# Side-chain swaps in a minibinder against an archaeal OB domain protein

The target was an OB domain-containing protein from Candidatus Helarchaeota archaeon. Its site comprised a helical stretch, where aliphatic side chains lay among glutamates, together with neighbouring strands and loops.

Target sequence: MNQDRTKKYKRATAIKVHINHLISGKYVKDDVNNYLETEFGVPISRVRILSTIVGKWMPNLENEAKSERVPQASITIDDGTETIRVKAWKDDIKILEDVEIGDIVDIIGRVREYEKETYITPEIIRKIDDPNWELVRELEIIEYLERIKSTAKTETKSVRSQQLDSDSSGVLVSDQIEKSIFKDKIVELINKLDEAKGVSINKLKEHANIPEIDFQDALTELINEGTIYQPNPGKYKIL

Starting sequence of the 70-residue minibinder: NVDAYIKFKRAFRKAIAALLDNGSKESANKIMDEAVKEFEDEGLNPYIDRYFRFFDDQIDFLEILREERQ

A model of the two together, with the target as the first chain:
């Protein structure tokens, strides 16, 4: 099973869009889906956003040491259309450390939703020293959207075909980073909450502060690789 | 000045939209000229100059893109 997914998963092309395209879209999340449906009919899971940092929030290291919750950092970015938060957890917080309010950044990340907030989890952030790149990005997005409008008028299902291509390529790097963070947190919680008959899934969910779909994915992978096991139904222990 | 820079970018996007959505080169130029005048004293002159030159250089190309998609 993992071999089949590994062979299919190459680095997906991050779609260059404006922030308002994400904010105005509808997030689709169920047992098999995790993507944002844009108003122009393109499903998006991985994005590339060139924008200005207008806010930054970093965790207090003292409180991090005392808390059982996964530490979180965020920045707020604005590309002239809307704002969106970029959130990072645990080891990924370092991705946000070297950027400051006022920086122009090109961000590659994944679109997520939690409690009705659409946000981005970062994979790569690069500071932009030459503002001409903002103008190039503007042309790229204009050309992309005009091409989509033209294709939609002449074809009935072109948008759905593009969705399939996006889902099948390029997921491995960002999914592995997020899964590693979530897997480490789950293992840490099992060790901290260790009980004679294993730690219940409900206790793990309560303390993890991880979106449900990502929690289940990380848990399943930990079992499949032999890092944890179920001594009883719904109970988990380190192997 | 981050706030002024963001407001200028919003004006730039309105100029682009006026061309691509409404087909009005005159409206796009007017919006851009007003934005340049509004923000020239905000310490953004290097950004304004680059955006204005880009707009001026690309307005005909953007018009052609719109016409080809009609």
């Amino acid at each position: 099973m993992n071999q089949d997914r590994t062979k299919k998963y190459k680095r997906a092309t991050a779609i260059k869009v404006h922030i308002n395209h994400l904010i105005s879209g509808k997030y689709v999340k169920d047992d098999v889906n995790n993507y944002l449906e844009t108003e122009f009919g393109v499903p998006i899971s991985r994005v590339r956003i060139l924008s200005t940092i207008v806010g930054k929030w970093m965790p207090n290291l003292e409180n991090e040491a005392k808390s059982e919750r996964v530490p979180q950092a965020s920045i707020t970015i604005d590309d002239g259309t809307e704002t969106i938060r970029v959130k990072a957890w645990k080891d990924d917080i370092k991705i946000l450390e070297d950027v400051e309010i006022g920086d122009i950044v090109d961000i590659i990340g994944r679109v997520r939703e939690y409690e009705k907030e659409t946000y981005i989890t970062p994979e790569i952030i690069r500071k932009i020293d030459d503002p001409n790149w903002e103008l190039v990005r503007e042309l790229e997005i204009i050309e992309y959207l005009e091409r989509i409008k033209s294709t939609a008028k002449t074809e009935t299902k072109s948008v759905r075909s593009q969705q399939l291509d996006s889902d099948s390529s390029g997921v491995l790097v960002s999914d592995q980073i997020e899964k590693s963070i979530f897997k480490d947190k789950i293992v840490e919680l099992i060790n901290k909450l260790d009980e004679a008959k294993g730690v219940s899934i409900n206790k793990l969910k309560e303390h993890a502060n991880i979106p449900e779909i990502d929690f289940q994915d990380a848990l399943t992978e930990l079992i499949n690789e032999g890092t944890i096991y179920q001594p009883n139904p719904g109970k988990y222990k380190i192997l | 000045n981050v706030d002024a820079y963001i407001k200028f970018k919003r004006a730039f996007r309105k100029a682009i939209a006026a061309l691509l959505d409404n087909g009005s080169k005159e409206s796009a130029n007017k919006i851009m000229d007003e934005a340049v005048k509004e923000f020239e004293d905000e310490g953004l002159n290097p950004y304004i100059d680059r955006y204005f030159r880009f707009f001026d250089d690309q307005i005909d190309f953007l018009e052609i893109l719109r016409e080809e998609r009609q």

Every structure and binding effect described here was computed rather than measured. Each variant was made from, and compared with, the working design, the best one found up to that point.

## E67R

Swapping Glu67 for arginine in binder helix 3 left predicted binding about the same. Neither version could be placed reliably on the target, so the charge reversal had no structural interpretation.

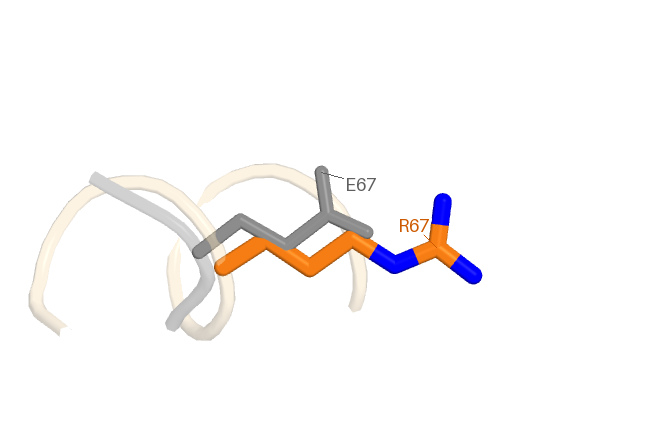
E67R, with the old side chain gray and the new one orange; target residues, blue in the close-ups, are too distant to appear here. Only one of the repeated predictions is pictured each time, with dashes for its possible hydrogen bonds; the discussion ignores those that don't recur across predictions.

## R10Y

Tyrosine in place of Arg10, in binder helix 1, made no appreciable difference to expected affinity. The binding mode remained unresolved, and the starting design was retained.

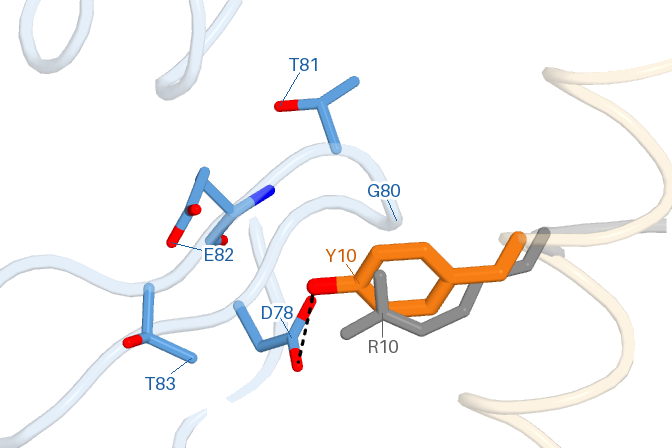
R10Y beside target Asp78, Gly80 and Thr81.

## R10N

With asparagine at position 10, the binder was predicted to bind worse. Tyrosine had also removed the positive charge, so charge loss alone seemed an insufficient explanation, and no dependable contacts offered another.

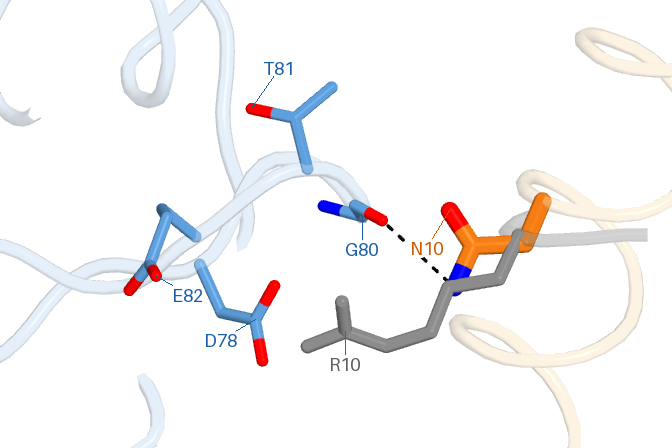
R10N near target Asp78, Gly80 and Glu82.

## K9R, L20Q, F54K and L62M

Combining K9R and L20Q in helix 1 with F54K and L62M in helix 3 was expected to reduce affinity. Two hydrophobic side chains became polar, but with the binder's placement uncertain, the cause could not be traced.

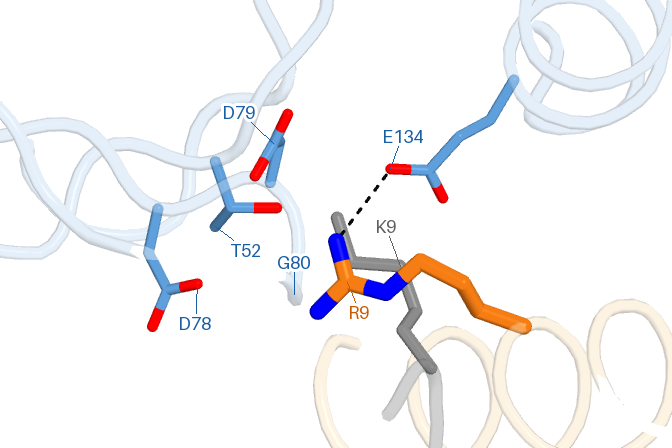
K9R with target Thr52, Asp78 and Glu134.

## Q58V

The variant carrying Q58V in helix 3 was predicted to bind better and became the working design. The complex now had a credible arrangement, in which binder Val58 rested against target Ile142. A compact hydrocarbon probably suited that aliphatic surface better than glutamine, whose amide is costly to bury without hydrogen-bonding partners.

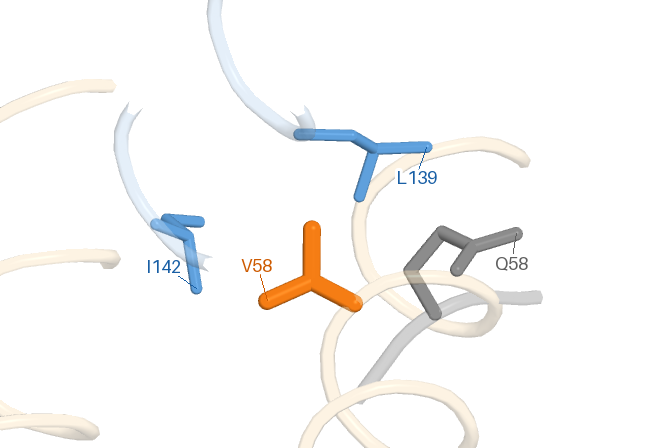
Q58V superimposed beside target Leu139 and Ile142.

## I16V and F54Y

Together, I16V in helix 1 and F54Y in helix 3 left predicted affinity essentially unchanged and were not kept. Binder Val16, like isoleucine, only grazed target Glu138 and Ile142. Binder Phe54 had lain against target Leu135, Glu138 and Leu139, whereas tyrosine met Asn132, Ile177, Ser180 and Ile181, hydrogen bonding to Asp184 and the Ser180 backbone.

Meanwhile, binder Leu62 and Arg66 lost their interactions with target Glu146, and binder Leu65 its packing against target Glu143. These losses may have offset the new bonds.

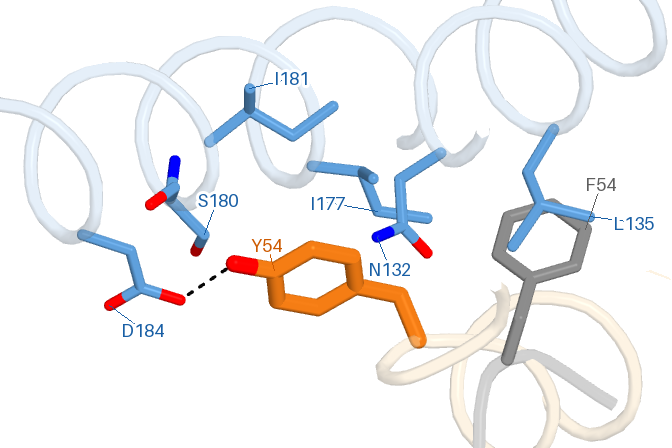
F54Y superimposed among target Asn132, Ser180 and Asp184.

## R10K, Y51M, R66E and R69I

A variant joining R10K in helix 1 to Y51M, R66E and R69I in helix 3 was predicted to bind far worse. It had no reliable binding mode. Previously, binder Arg10 and Arg66 had formed salt bridges with target Asp78 and Glu146, respectively, and binder Tyr51 had hydrogen bonded to target Glu134. Glutamate at 66 plausibly turned attraction into repulsion, although no swap was tested alone.

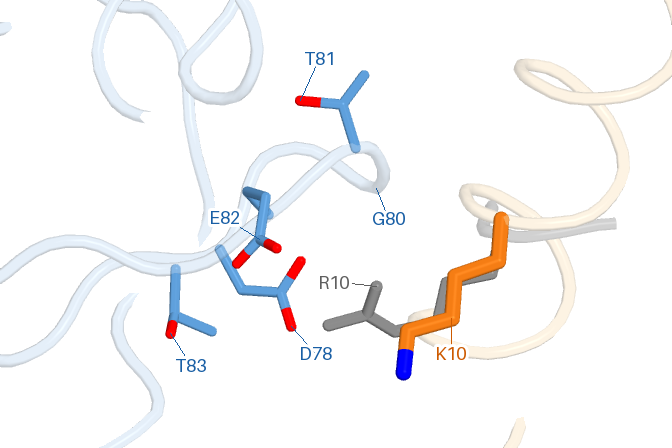
R10K superimposed near target Asp78 and Gly80.

## Y5W, I16L, F54P and F61Y

Y5W and I16L in helix 1, with F54P and F61Y in helix 3, were expected to reduce affinity sharply. The variant could not be positioned with confidence. Binder Tyr5 had hydrogen bonded to target Glu134, while binder Phe54 and Phe61 had covered the target helix from Leu135 to Glu143. Proline, which removes the aromatic ring and disrupts helical hydrogen bonding, was one likely contributor.

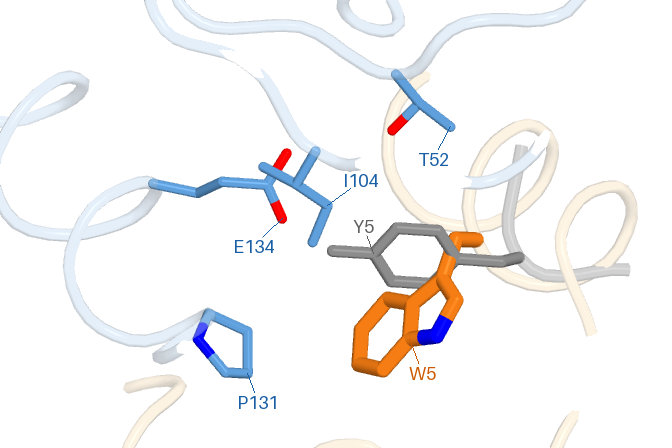
Y5W superimposed beside target Thr52, Ile104 and Glu134.

## R10T, R13E, I16R and Y47L

Predicted binding was far worse with R10T, R13E and I16R in helix 1 and Y47L in helix 3. No trustworthy arrangement remained. Binder Arg10 and Arg13 had paired with target Asp78 and Glu138, respectively, and binder Tyr47 had leaned on target Pro131. Removing both arginines and adding a carboxylate probably suited this acidic region poorly, though the individual effects were inseparable.

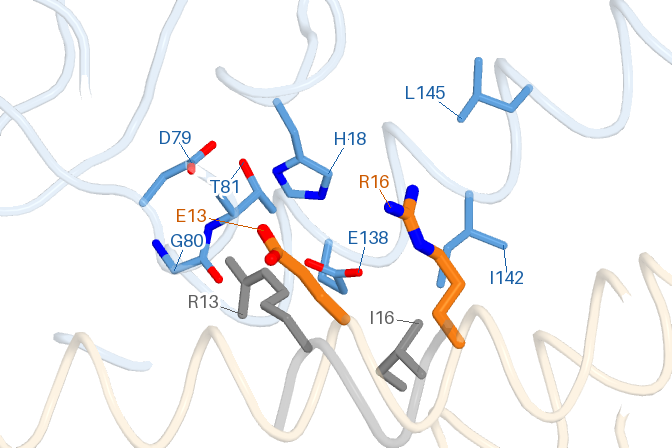
R13E and I16R superimposed near target Asp79, Glu138 and Ile142.

## L20V and R50I

Pairing L20V in helix 1 with R50I in helix 3 was expected to enhance affinity, and both swaps entered the working design. Binder Val20 packed against target Ile142, which leucine had only brushed. Binder Ile50 gave up arginine's hydrogen bond to target Asn132 and touched Asn132 and Leu135 only lightly. Closer packing at position 20 may have helped, while the contacts at 50 offered no evident explanation.

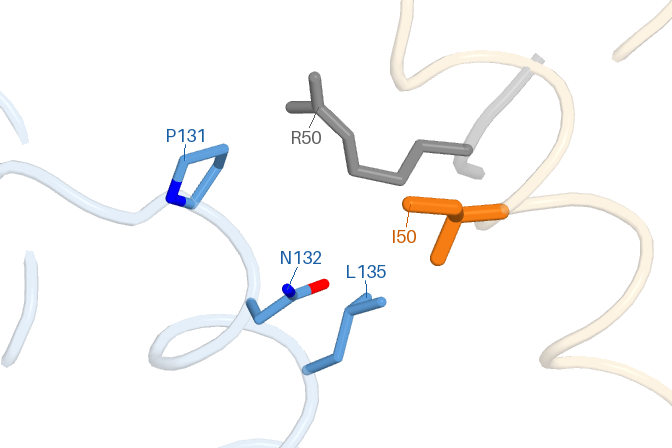
R50I with target Pro131, Asn132 and Leu135.

## I16L, A17Q, P46R and R69A

With I16L and A17Q in helix 1 and P46R and R69A in helix 3, the binder was predicted to bind better, and all four were carried forward. Binder Leu16 extended its predecessor's packing from target Glu138 to Ile142 as well. Binder Ala69 surrendered a salt bridge and backbone hydrogen bond with target Glu146, but also removed a positive charge near target Lys153.

Positions 17 and 46 made no persistent target contact. Elsewhere, binder Arg13 lost a hydrogen bond to the target Asp79 backbone, and binder Arg66 approached the like-charged target Lys149. Added packing may have outweighed these costs, but no single swap could be credited.

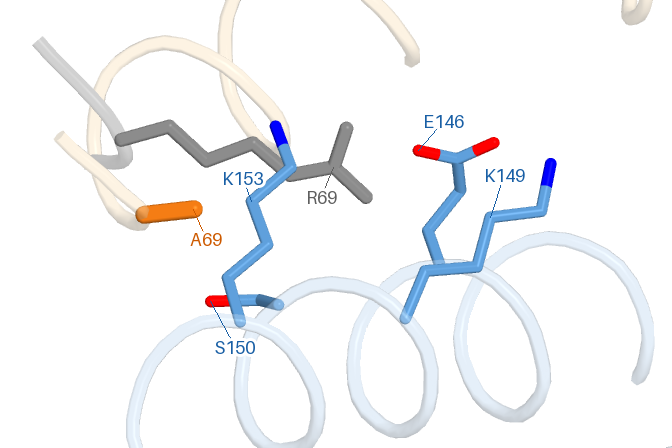
R69A near target Glu146, Ser150 and Lys153.

## L16Q

The single swap L16Q in helix 1 was expected to reduce affinity greatly. Binder Gln16 still touched target Ile142 and gained a hydrogen bond to target Glu138, while binder Tyr51 gained one to target Glu134. The position evidently preferred a hydrophobic side chain, perhaps because the new bonds did not repay the cost of stripping water from the amide.

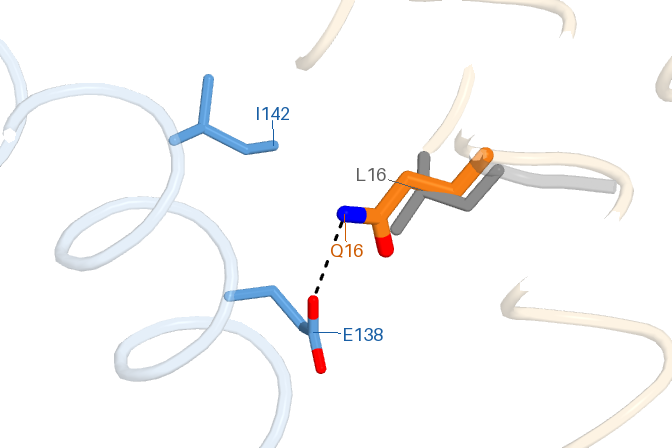
L16Q beside target Glu138 and Ile142.

## F12Y

Tyrosine in place of Phe12, in binder helix 1, gave a variant predicted to bind worse. Phenylalanine had contacted target Leu135 and Glu138, whereas tyrosine kept only Glu138. Accommodating the hydroxyl may have drawn the ring away from its nonpolar partner.

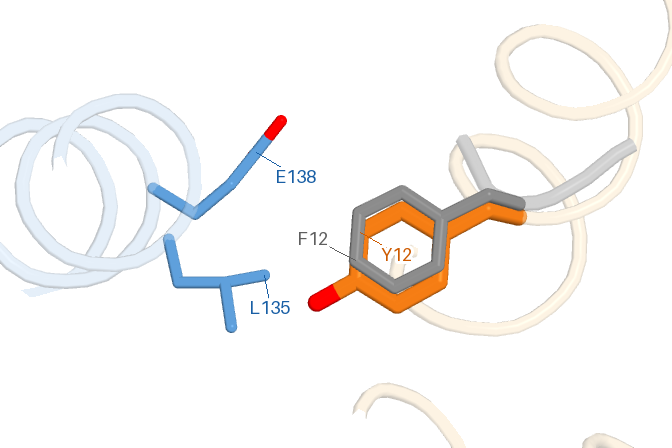
F12Y with target Leu135 and Glu138.

## E38A, N45K, Y47V and F61I

Expected affinity fell when E38A in helix 2 accompanied N45K, Y47V and F61I in helix 3. Binder Phe61 had spanned target Leu139, Ile142, Glu143 and Val173, but isoleucine reached only Leu139. Binder Val47 lost a glancing contact with target Pro131, and positions 38 and 45 had no lasting target contacts. Reduced coverage at 61 was the most visible candidate cause.

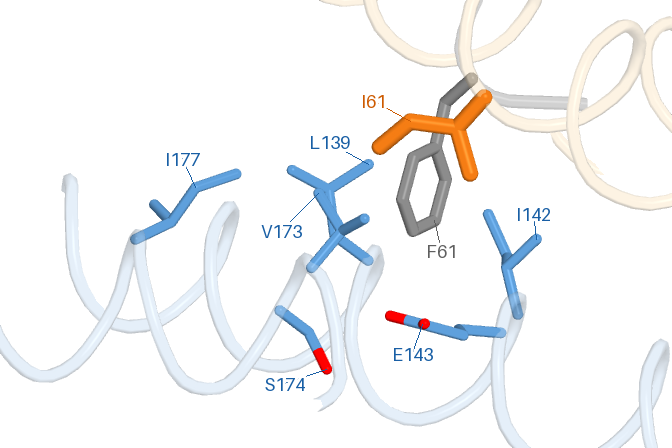
F61I among target Leu139, Ile142, Glu143 and Val173.

## Y5H, Y47L, F54W and L65N

The combination of Y5H in helix 1 with Y47L, F54W and L65N in helix 3 was predicted to bind far worse. Its placement became uncertain. Tryptophan may have been too bulky beside target Leu135 and Leu139, and asparagine too short to reproduce leucine's packing along target Glu143 and Glu146, but neither idea was tested separately.

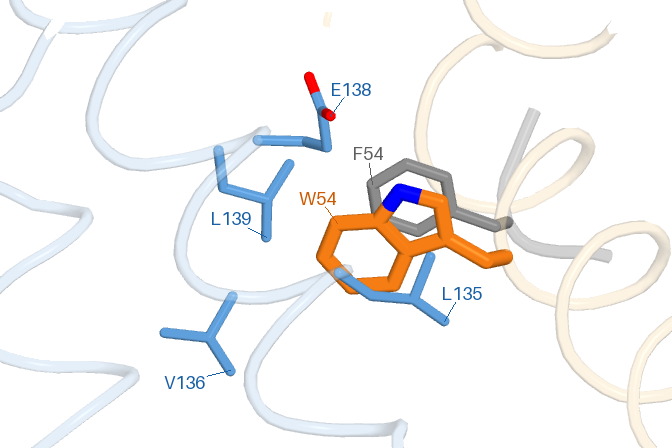
F54W superimposed beside target Leu135, Glu138 and Leu139.

## V20I, Y51H, L65I and E68R

V20I in helix 1, together with Y51H, L65I and E68R in helix 3, was expected to enhance affinity, giving a new working design. Binder Ile20 stayed against target Ile142, binder His51 against target Leu135, and binder Ile65 against target Glu143 and Glu146. Binder Arg68 lost glutamate's salt bridge to target Arg147.

Elsewhere, binder Tyr47 gained a hydrogen bond to target Glu134, and binder Ile50 settled against target Pro131. The benefit may therefore have come from a subtle reseating of helix 3.

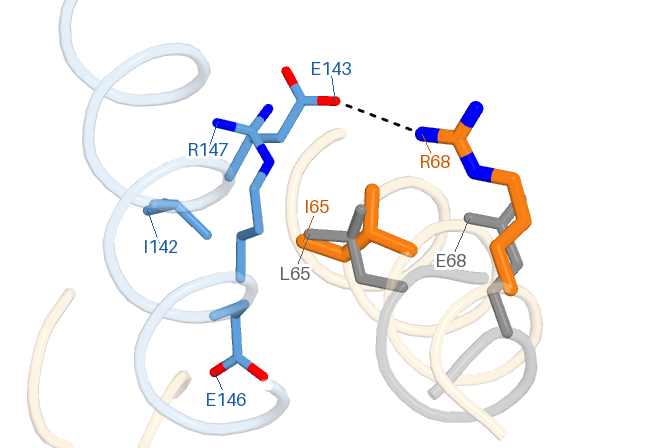
L65I and E68R near target Glu143, Glu146 and Arg147.

## V2R, R10Q, R13Y and Y47V

A variant with V2R, R10Q and R13Y in helix 1 and Y47V in helix 3 was predicted to bind far worse. Binder positions 10 and 13 lost their salt bridges to target Asp78 and Glu138, and position 47 its hydrogen bond to target Glu134. New contacts from binder Tyr13 to target Asn20 and binder Arg2 to target Gly102 apparently could not compensate.

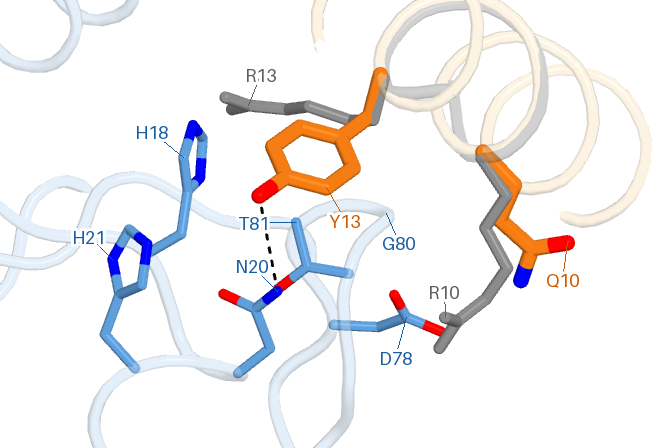
R13Y and R10Q superimposed near target His18, Asn20 and Asp78.

## The resulting design

The best design overall was the V20I, Y51H, L65I and E68R variant, which also inherited I16L, A17Q, P46R, R50I, Q58V and R69A. It was predicted to bind far better than the start, with a confidently modelled interface.

Final sequence: NVDAYIKFKRAFRKALQALIDNGSKESANKIMDEAVKEFEDEGLNRYIDIHFRFFDDVIDFLEIIRERAQ

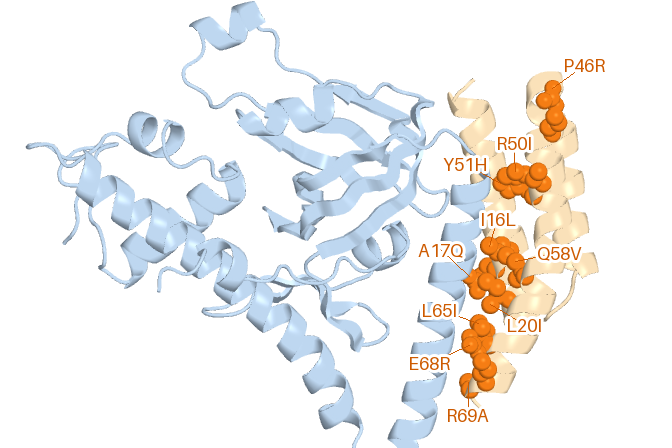
The final complex, with the target pale blue, the binder pale orange and side chains that differ from the start as orange spheres.

## What the predictions favored

The predictions favored hydrophobic coverage of target Leu135, Leu139 and Ile142 by binder helices 1 and 3. On the binder, this meant aliphatic side chains at 16, 20, 50 and 58, phenylalanines at 12, 54 and 61, and Leu62 and Ile65 continuing along the target helix. Single swaps supported Val58, Leu16 and Phe12 most directly.

Around this patch, the models favored partners for the target's carboxylates. Binder Lys9, Arg10, Arg13 and Arg66 formed salt bridges with target Glu134, Asp78, Glu138 and Glu146, respectively, while binder Tyr5 and Tyr47 hydrogen bonded to target Glu134. Salt bridges from binder positions 68 and 69 appeared dispensable.

The predictions disfavored glutamine at binder positions 16 and 58 and tyrosine at 12. Grouped swaps suggested, less conclusively, avoiding proline, lysine or tryptophan at 54, a smaller side chain at 61, acidic residues at 13 or 66, and the joint loss of Arg10 and Arg13.